The target was the transcription regulator PadR N-terminal domain-containing protein.

Target sequence: MPRHKRGWSIEGGHRREKRRTPLTVALVEPALLFLINKKERHGYALITALKELGITSIHPSVVYRTLRHMEALGWIDSEWDTENVQGPPRKVFKLSEQGKAAHQTWQEELAKAQKSIHILLEPASEK

Starting minibinder sequence: GNIRVTPLRTEILTLISDEGERAIVELIYVLVEDPENNYAGLYVIVLIKKPGGSNIKEVPLEVDDELSDDEIFDIVDKYWDEV

Computed backbone of the complex, before any changes:
């Protein structure tokens, strides 16, 4: 017989709800394409660069899962970094031709989103 | 190369079952990185014990994100009889 499951709850109320806006998550893929298009980077550098773009509160596992998805789509490839003169060589990501096209498509989509966001941020009309 | 392990955060919860049992649950999140191979994995070590008990069940997991409440409940229920 299967074991009867217990109902569990957090004593003393609810855990602080983790807040992660869907917009931040939606920006990870286009941000990675943008960053890799600017220069070849290993994954750790991409995580740091995302934070510098203001895309924060994203766990590194999400970034690497997104990179694996982009690699499966043929948008990026991994290559050994031949310019590392200190320590072991590192794999870096590079855009394929399909990845360059995906980046350009995202640029167009972001431009459309920017117009919508601009409208959303306009002060409410008083008239 | 070098595998890098970085502690990220710890969370401690007290759970109560519908039967009145109490579980002390510690969640230790670590990032494991192998930069040379473009690897990073988020891991959580879930420590489960009874209040005042000395027996601790340790459940290490690779996760995609921090555990939700329901995921924590499922893990605790799965291993509770071992605590």
């Amino acid at each position: 017989m299967p074991r009867h499951k217990r109902g569990w709850s957090i004593e003393g109320g609810h855990r602080r709800e983790k807040r992660r806006t869907p917009l931040t998550v939606a920006l990870v893929e286009p941000a990675l394409l943008f960053l890799i298009n600017k220069k070849e980077r290993h994954g750790y550098a991409l995580i740091t660069a995302l934070k510098e773009l203001g895309i924060t509160s994203i766990h590194p596992s999400v970034v690497y899962r997104t990179l694996r998805h982009m690699e499966a789509l043929g948008w990026i490839d991994s290559e050994w970094d031949t310019e590392n003169v200190q320590g072991p060589p590192r794999k870096v990501f590079k855009l394929s031709e399909q990845g360059k096209a995906a980046h350009q498509t995202w640029q167009e989509e972001l431009a459309k989103a920017q117009k919508s966001i601009h409208i959303l941020l306009e002060p409410a009309s008083e008239k | 190369g070098n595998i890098r392990v970085t502690p990220l955060r710890t969370e401690i919860l007290t759970l109560i079952s519908d039967e009145g049992e109490r579980a002390i649950v510690e969640l230790i999140y670590v990032l494991v990185e192998d930069p040379e191979n473009n690897y990073a994995g988020l891991y959580v070590i879930v420590l489960i014990k009874k209040p005042g008990g000395s027996n601790i069940k340790e459940v290490p997991l690779e996760v995609d994100d921090e555990l939700s409440d329901d995921e924590i409940f499922d893990i605790v229920d799965k291993y509770w009889d071992e605590v």

All structures and binding outcomes here are computed predictions, with no experimental measurements behind them.

The first candidate carried Tyr39Met + Asp74Glu + Asp77Glu, one mutation in the binder's third strand and two in its helix. Its parent, the starting design, had no reliable pose from which to read contacts. Predicted affinity held roughly steady. The variant could not be placed reliably either, so the parent was kept.

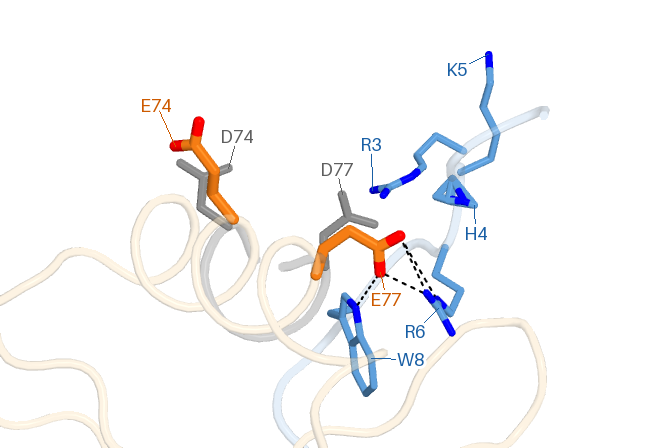
Asp74Glu and Asp77Glu are shown with target His4, Lys5, Arg6 and Trp8, with old side chains gray, new ones orange and target residues blue. Dashes in these pictures mark polar contacts in a single prediction; the text goes by what most predictions agree on, which may be fewer bonds.

Ile3Val + Ser17Asn changed an early loop and the first strand, again with no old contacts to consult. With both in place, the binder was predicted to far outperform the parent, and it became the new parent. A credible pose emerged, with Asn17 against target Arg6 and Trp8, and Val3 grazing target Pro88. Asparagine's amide may suit that patch, but neither mutation was tested alone.

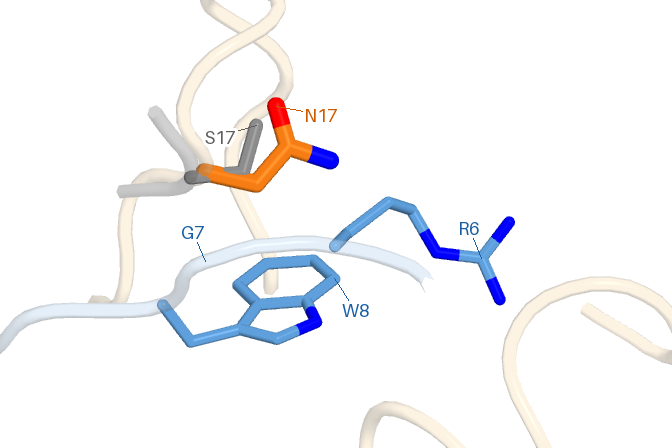
Ser17Asn is shown with target Arg6, Gly7 and Trp8, the old binder overlaid on the new pose.

Leu8Val + Asp18Tyr altered a first-strand leucine nestled among target Tyr44, Ile47, Pro60 and Tyr64, and a loop aspartate hydrogen-bonded to the backbone of target Gly7. In simulations, the variant was predicted to bind far less favorably than the parent. No dependable pose remained. Valine may be too short for that hydrophobic patch, or tyrosine may have disturbed the loop.

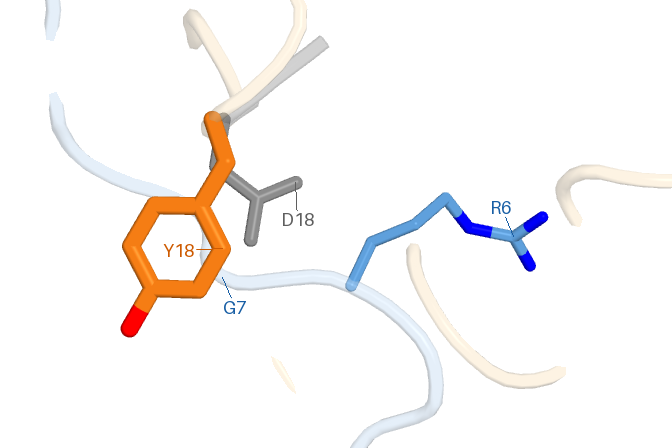
Asp18Tyr is overlaid on the parent's pose beside target Arg6 and Gly7.

In Asp18Ala + Ala23Glu + Asn38Leu, the same aspartate changed along with second-strand Ala23, which lay against target Trp8, and third-strand Asn38, which hydrogen-bonded to target Trp80. Predicted affinity declined sharply. The pose became uncertain, perhaps because a charge was pushed against an aromatic ring or because hydrogen bonding suffered.

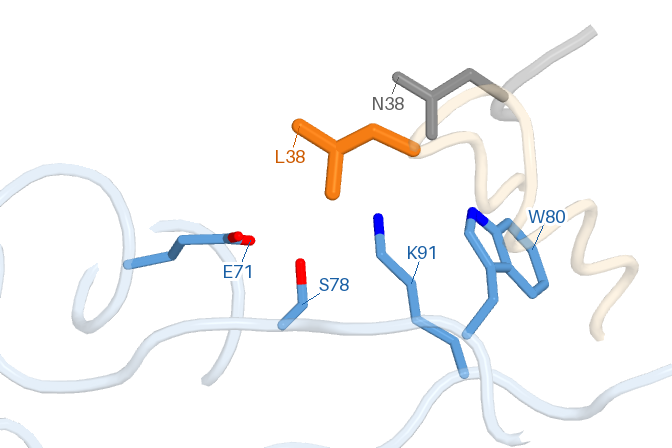
Asn38Leu is overlaid on the parent's pose near target Trp80 and Lys91.

Arg9Gln replaced a first-strand arginine resting on target His59 and Pro60. With glutamine in place, the binder was predicted to outperform the parent, and the mutation was carried forward. Gln9 kept only the Pro60 contact, so the contacts do not explain the gain. Shedding a positive charge may have helped against a site rich in arginine and lysine.

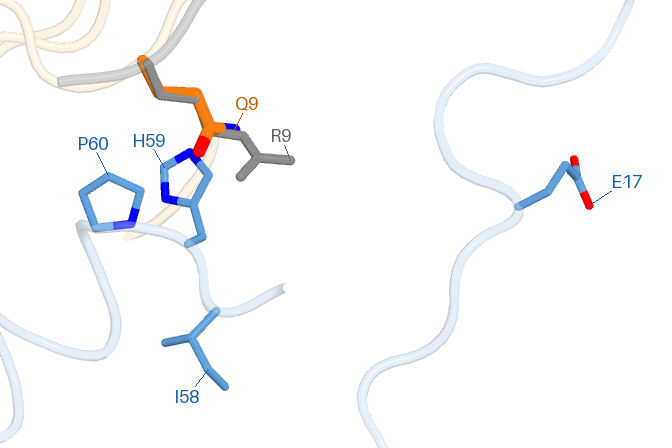
Arg9Gln is shown beside target His59 and Pro60.

Asp34Phe + Glu66Val changed a second-strand aspartate that brushed target Trp80 and a loop glutamate that formed a salt bridge with target Arg15 and contacted His59 and Ser61. The variant was computed to bind less favorably than the parent. Phe34 still only brushed the tryptophan, while Val66 kept the His59 packing and the backbone hydrogen bond to Ser61. The missing salt bridge was a plausible cost.

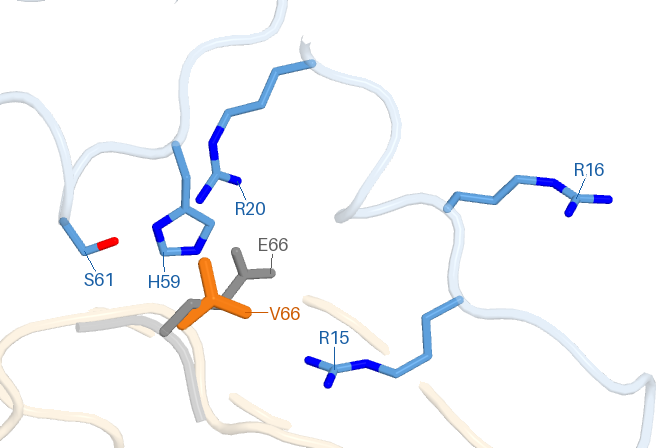
Glu66Val is shown with target Arg15, His59 and Ser61.

Ile72Val shortened a helix residue in light contact with target Arg15. Computed affinity stayed about level, and the parent was retained. Valine made the same glancing contact, suggesting that the extra methyl group mattered little. A new salt bridge between binder Asp74 and target Lys5 brought no evident benefit.

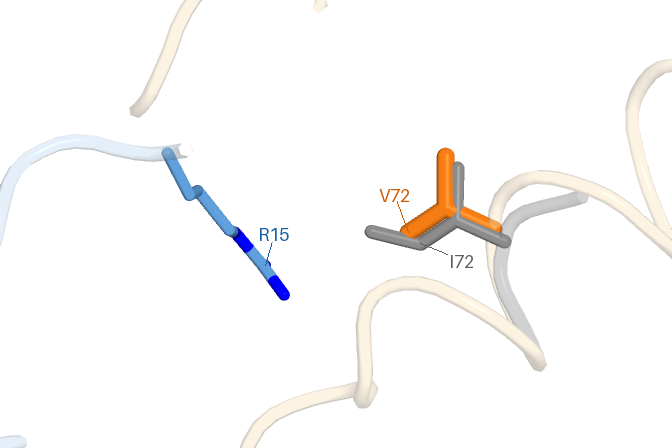
Ile72Val is shown next to target Arg15.

Leu8Tyr + Asp74Tyr replaced the leucine in the hydrophobic patch around target Tyr44 and a helix aspartate hydrogen-bonded to target His4. With both tyrosines, the binder was predicted to fall far short of the parent. It had no trustworthy pose. Together with the Leu8Val candidate, this suggested that the patch favors leucine's size and shape, although both tests included a second mutation.

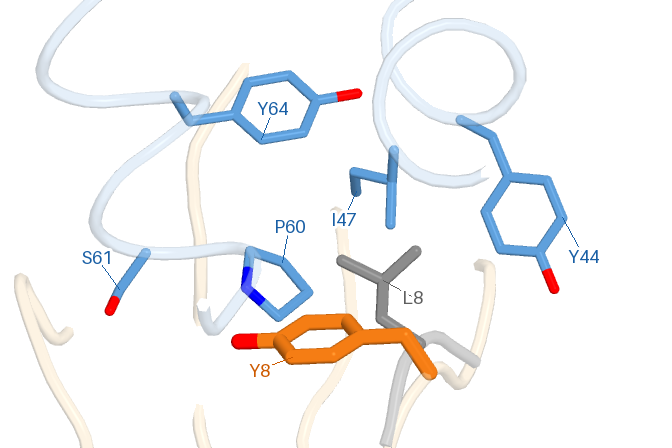
Leu8Tyr is shown among target Tyr44, Ile47, Pro60 and Tyr64.

Asn38Tyr + Asp81Tyr changed the hydrogen-bond partner of target Trp80 and a helix aspartate salt-bridged to target Arg6. In simulations, the variant was predicted to bind less favorably than the parent. Neither tyrosine found a lasting contact, though binder Ile16 gained packing against target Glu11. The rings apparently could not replace the specific polar interactions.

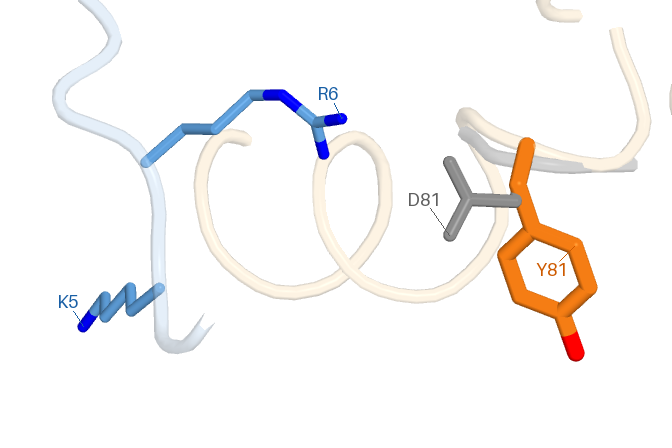
Asp81Tyr is shown with target Lys5 and Arg6.

Leu15Phe + Leu27Ile altered a first-strand leucine lying on target Trp8 and Ile10 and a second-strand leucine skimming target Arg15. Predicted affinity was little changed, so the parent stayed. Phe15 kept both partners, suggesting room for a larger hydrophobic group, while Ile27 made no persistent contact. Binder Ile16 and Asp74 picked up contacts with target Glu11 and Lys5, respectively.

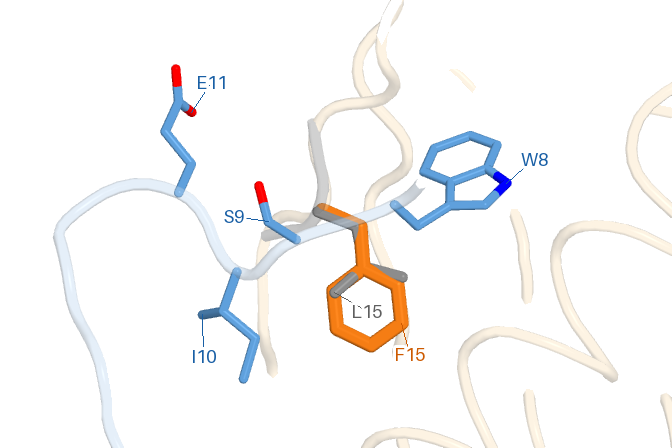
Leu15Phe is shown beside target Trp8 and Ile10.

Glu26Lys + Pro35Ala + Ala40Asp combined three sites. Second-strand Glu26 had no stable target contact, loop Pro35 leaned on target Trp80 and Pro89, and third-strand Ala40 touched target Lys91. With these mutations, the binder was predicted to outperform the parent, and it took that role. Lys26 still lacked a partner, Ala35 preserved the loop's packing, and binder Ile16 gained contact with target Glu11. Asp40 formed a salt bridge with target Lys91 and a hydrogen bond to target Tyr64. A carboxylate serving both partners is an appealing explanation, but its contribution was not isolated.

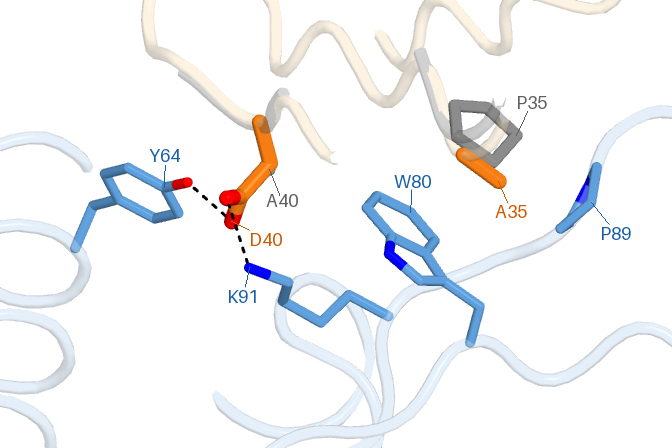
Ala40Asp and Pro35Ala are shown with target Tyr64, Trp80, Pro89 and Lys91.

Asn17Lys replaced the first-strand asparagine against target Arg6 and Trp8. The variant was predicted to bind less favorably than the parent. Lysine kept both neighbors, but binder Leu15 lost its packing with target Ile10, binder Arg22 its packing with target Glu11, and binder Asp18 a hydrogen bond to target Gly7. A long, positive side chain beside Arg6 may have unsettled this whole stretch.

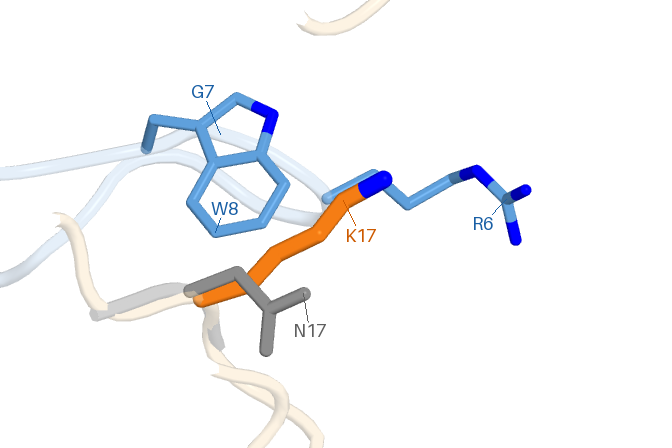
Asn17Lys is shown with target Arg6, Gly7 and Trp8.

Glu11Tyr + Asp34Gly changed the binder's first-strand glutamate, salt-bridged to target Arg16, and the aspartate at the edge of target Trp80. Predicted affinity dropped steeply. No reliable pose survived. Losing the charge pair, loosening the second strand with glycine, or both could have been responsible.

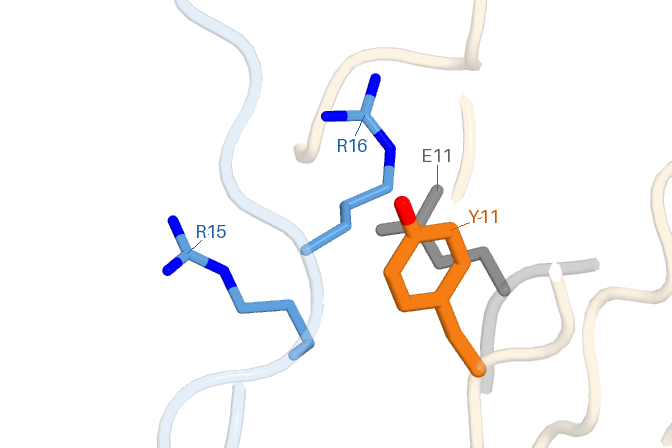
Glu11Tyr is shown near target Arg15 and Arg16.

Asn2Asp + Pro7Gln altered a loop residue against target Pro88 and a first-strand proline just reaching target Tyr44. With both in place, the binder was predicted to roughly match the parent, which was kept. Both contacts persisted, so they probably depended little on these particular side chains.

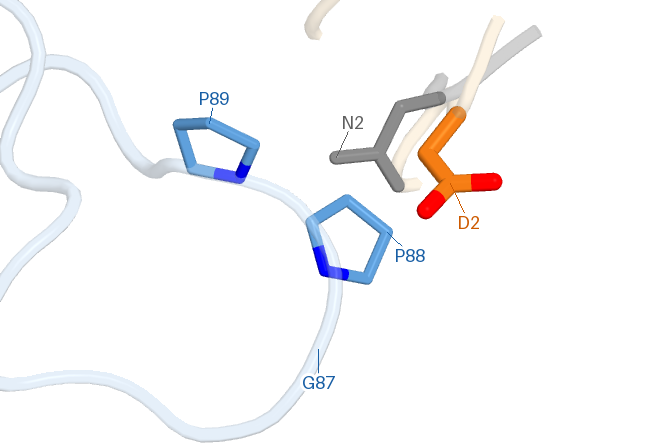
Asn2Asp is shown beside target Gly87, Pro88 and Pro89.

Ile16Val trimmed a first-strand residue that paired backbone to backbone with target Ser9 and rested against target Glu11. In simulations, the variant was predicted to bind about as favorably as the parent and was not adopted. Valine preserved both interactions, probably because it also suits a strand and the hydrogen bond uses only main-chain atoms.

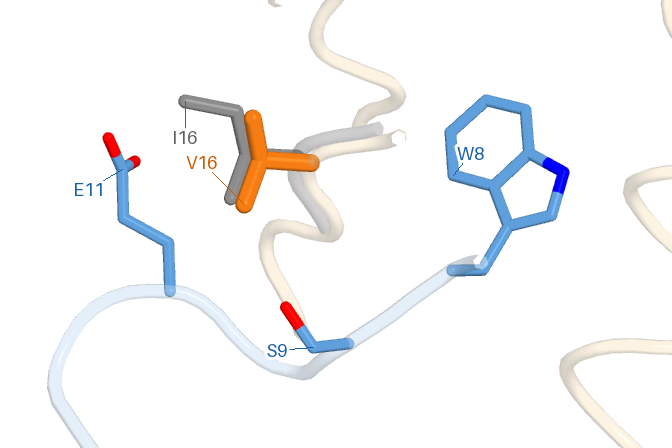
Ile16Val is shown with target Trp8, Ser9 and Glu11.

Glu21Asp + Arg22Trp + Ala35Gly changed the second strand and the following loop. Glu21 had grazed target Arg6 and Trp8, Arg22 had formed a salt bridge with target Glu11, and Ala35 had lain against target Trp80 and Pro89. Computed affinity declined. Asp21 settled against Trp8, but Trp22 only skimmed that ring, and Gly35 only skimmed target Trp80. Binder Asp18 also lost its hydrogen bonds to target Gly7, and binder Leu13 took over from Leu15 against target Ile10. The losses, including the salt bridge, seemed to outweigh new links from binder Thr6 and Glu33 to target Arg90.

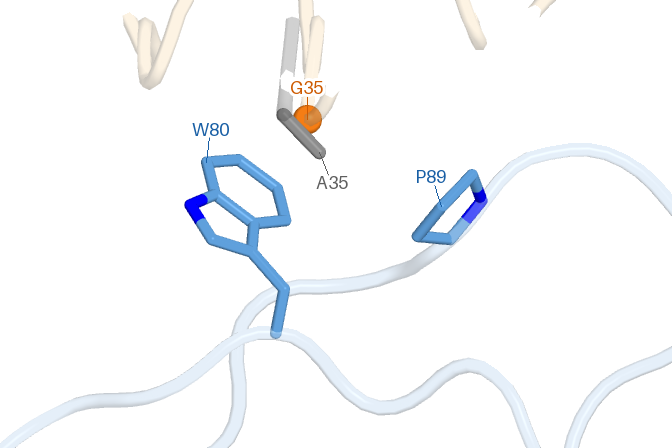
Ala35Gly is shown beside target Trp80 and Pro89.

Leu15Ala + Leu42Lys changed the first-strand leucine on target Trp8 and Ile10 and a third-strand leucine against target Ser61. With both in place, the binder was predicted to greatly underperform the parent. It could not be placed reliably. Since phenylalanine had been tolerated at position 15, alanine may have offered too little hydrophobic bulk, though the new charge at position 42 could also have been responsible.

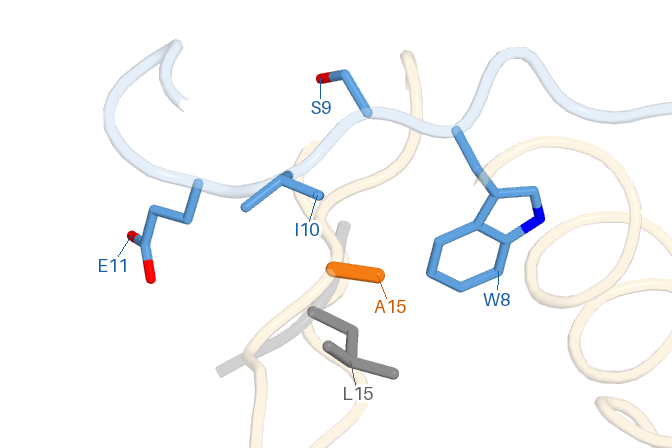
Leu15Ala is shown with target Trp8 and Ile10.

Tyr39Met + Asp64Glu + Glu66Leu replaced a third-strand tyrosine lightly touching target Trp80 and two loop acids. Asp64 had a salt bridge to target Arg68 and a backbone hydrogen bond to target Arg65, while Glu66 in this parent paired with target Lys18. The variant was computed to bind less favorably than the parent. Met39 remained peripheral, Glu64 merely brushed target Ser61 and Arg65, and Leu66 added packing against target Arg15 and Glu17. Both loop salt bridges were gone, which probably cost more than a new one between binder Glu33 and target Arg90 returned.

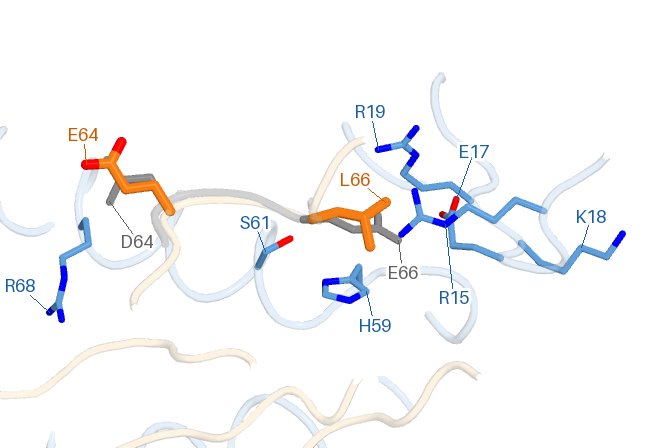
Glu66Leu and Asp64Glu are shown with target Lys18, His59, Ser61 and Arg68.

Glu11Ser + Glu66Leu replaced the binder glutamates paired with target Arg16 and Lys18. Predicted affinity declined. Ser11 had no lasting contact, Leu66 kept target His59 and Ser61 without the salt bridge, and binder Asp64 lost its backbone hydrogen bond to target Arg65. Removing acids that faced this basic surface was the likely cost.

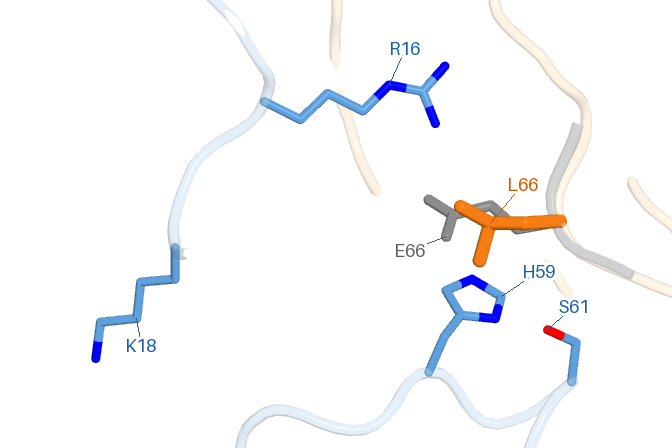
Glu66Leu is shown with target Arg16, Lys18, His59 and Ser61.

The best design overall carried Ile3Val + Arg9Gln + Ser17Asn + Glu26Lys + Pro35Ala + Ala40Asp and was predicted to bind far better than the start.

Final sequence: GNVRVTPLQTEILTLINDEGERAIVKLIYVLVEDAENNYDGLYVIVLIKKPGGSNIKEVPLEVDDELSDDEIFDIVDKYWDEV

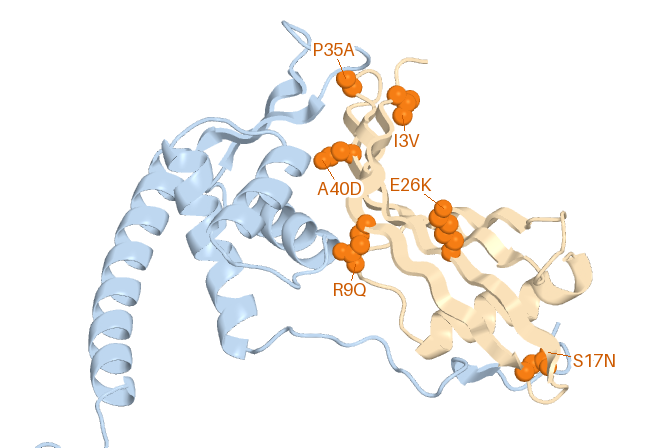
The final complex is shown with the target pale blue, the binder pale orange and side chains that differ from the start as orange spheres.

The predictions favored a binder whose Thr14, Ile16 and Asp18 paired with the backbone of target Glu11, Ser9 and Gly7. Around target Trp8, they favored a large hydrophobic residue at binder position 15 and asparagine over lysine at 17, supported by binder Ala23 and the helix face bearing Phe73, Val76 and Trp80. Binder Leu8 filled the patch of target Tyr44, Ile47 and Pro60, with glutamine preferred to arginine at position 9. Near target Trp80, the models favored binder Asn38 and alanine or proline at 35.

They also favored acids facing the target's basic residues: binder Glu11 and Asp69 toward Arg16, Asp40 toward Lys91, Asp64 toward Arg68, Asp65 toward Arg65, Glu66 toward Lys18, and Asp77 and Asp81 toward Arg6. They argued against trading such acids for uncharged residues, resizing binder Leu8, shrinking Leu15, or replacing Asp18, Arg22 or Asn38, although these warnings rest on candidates with several mutations at once.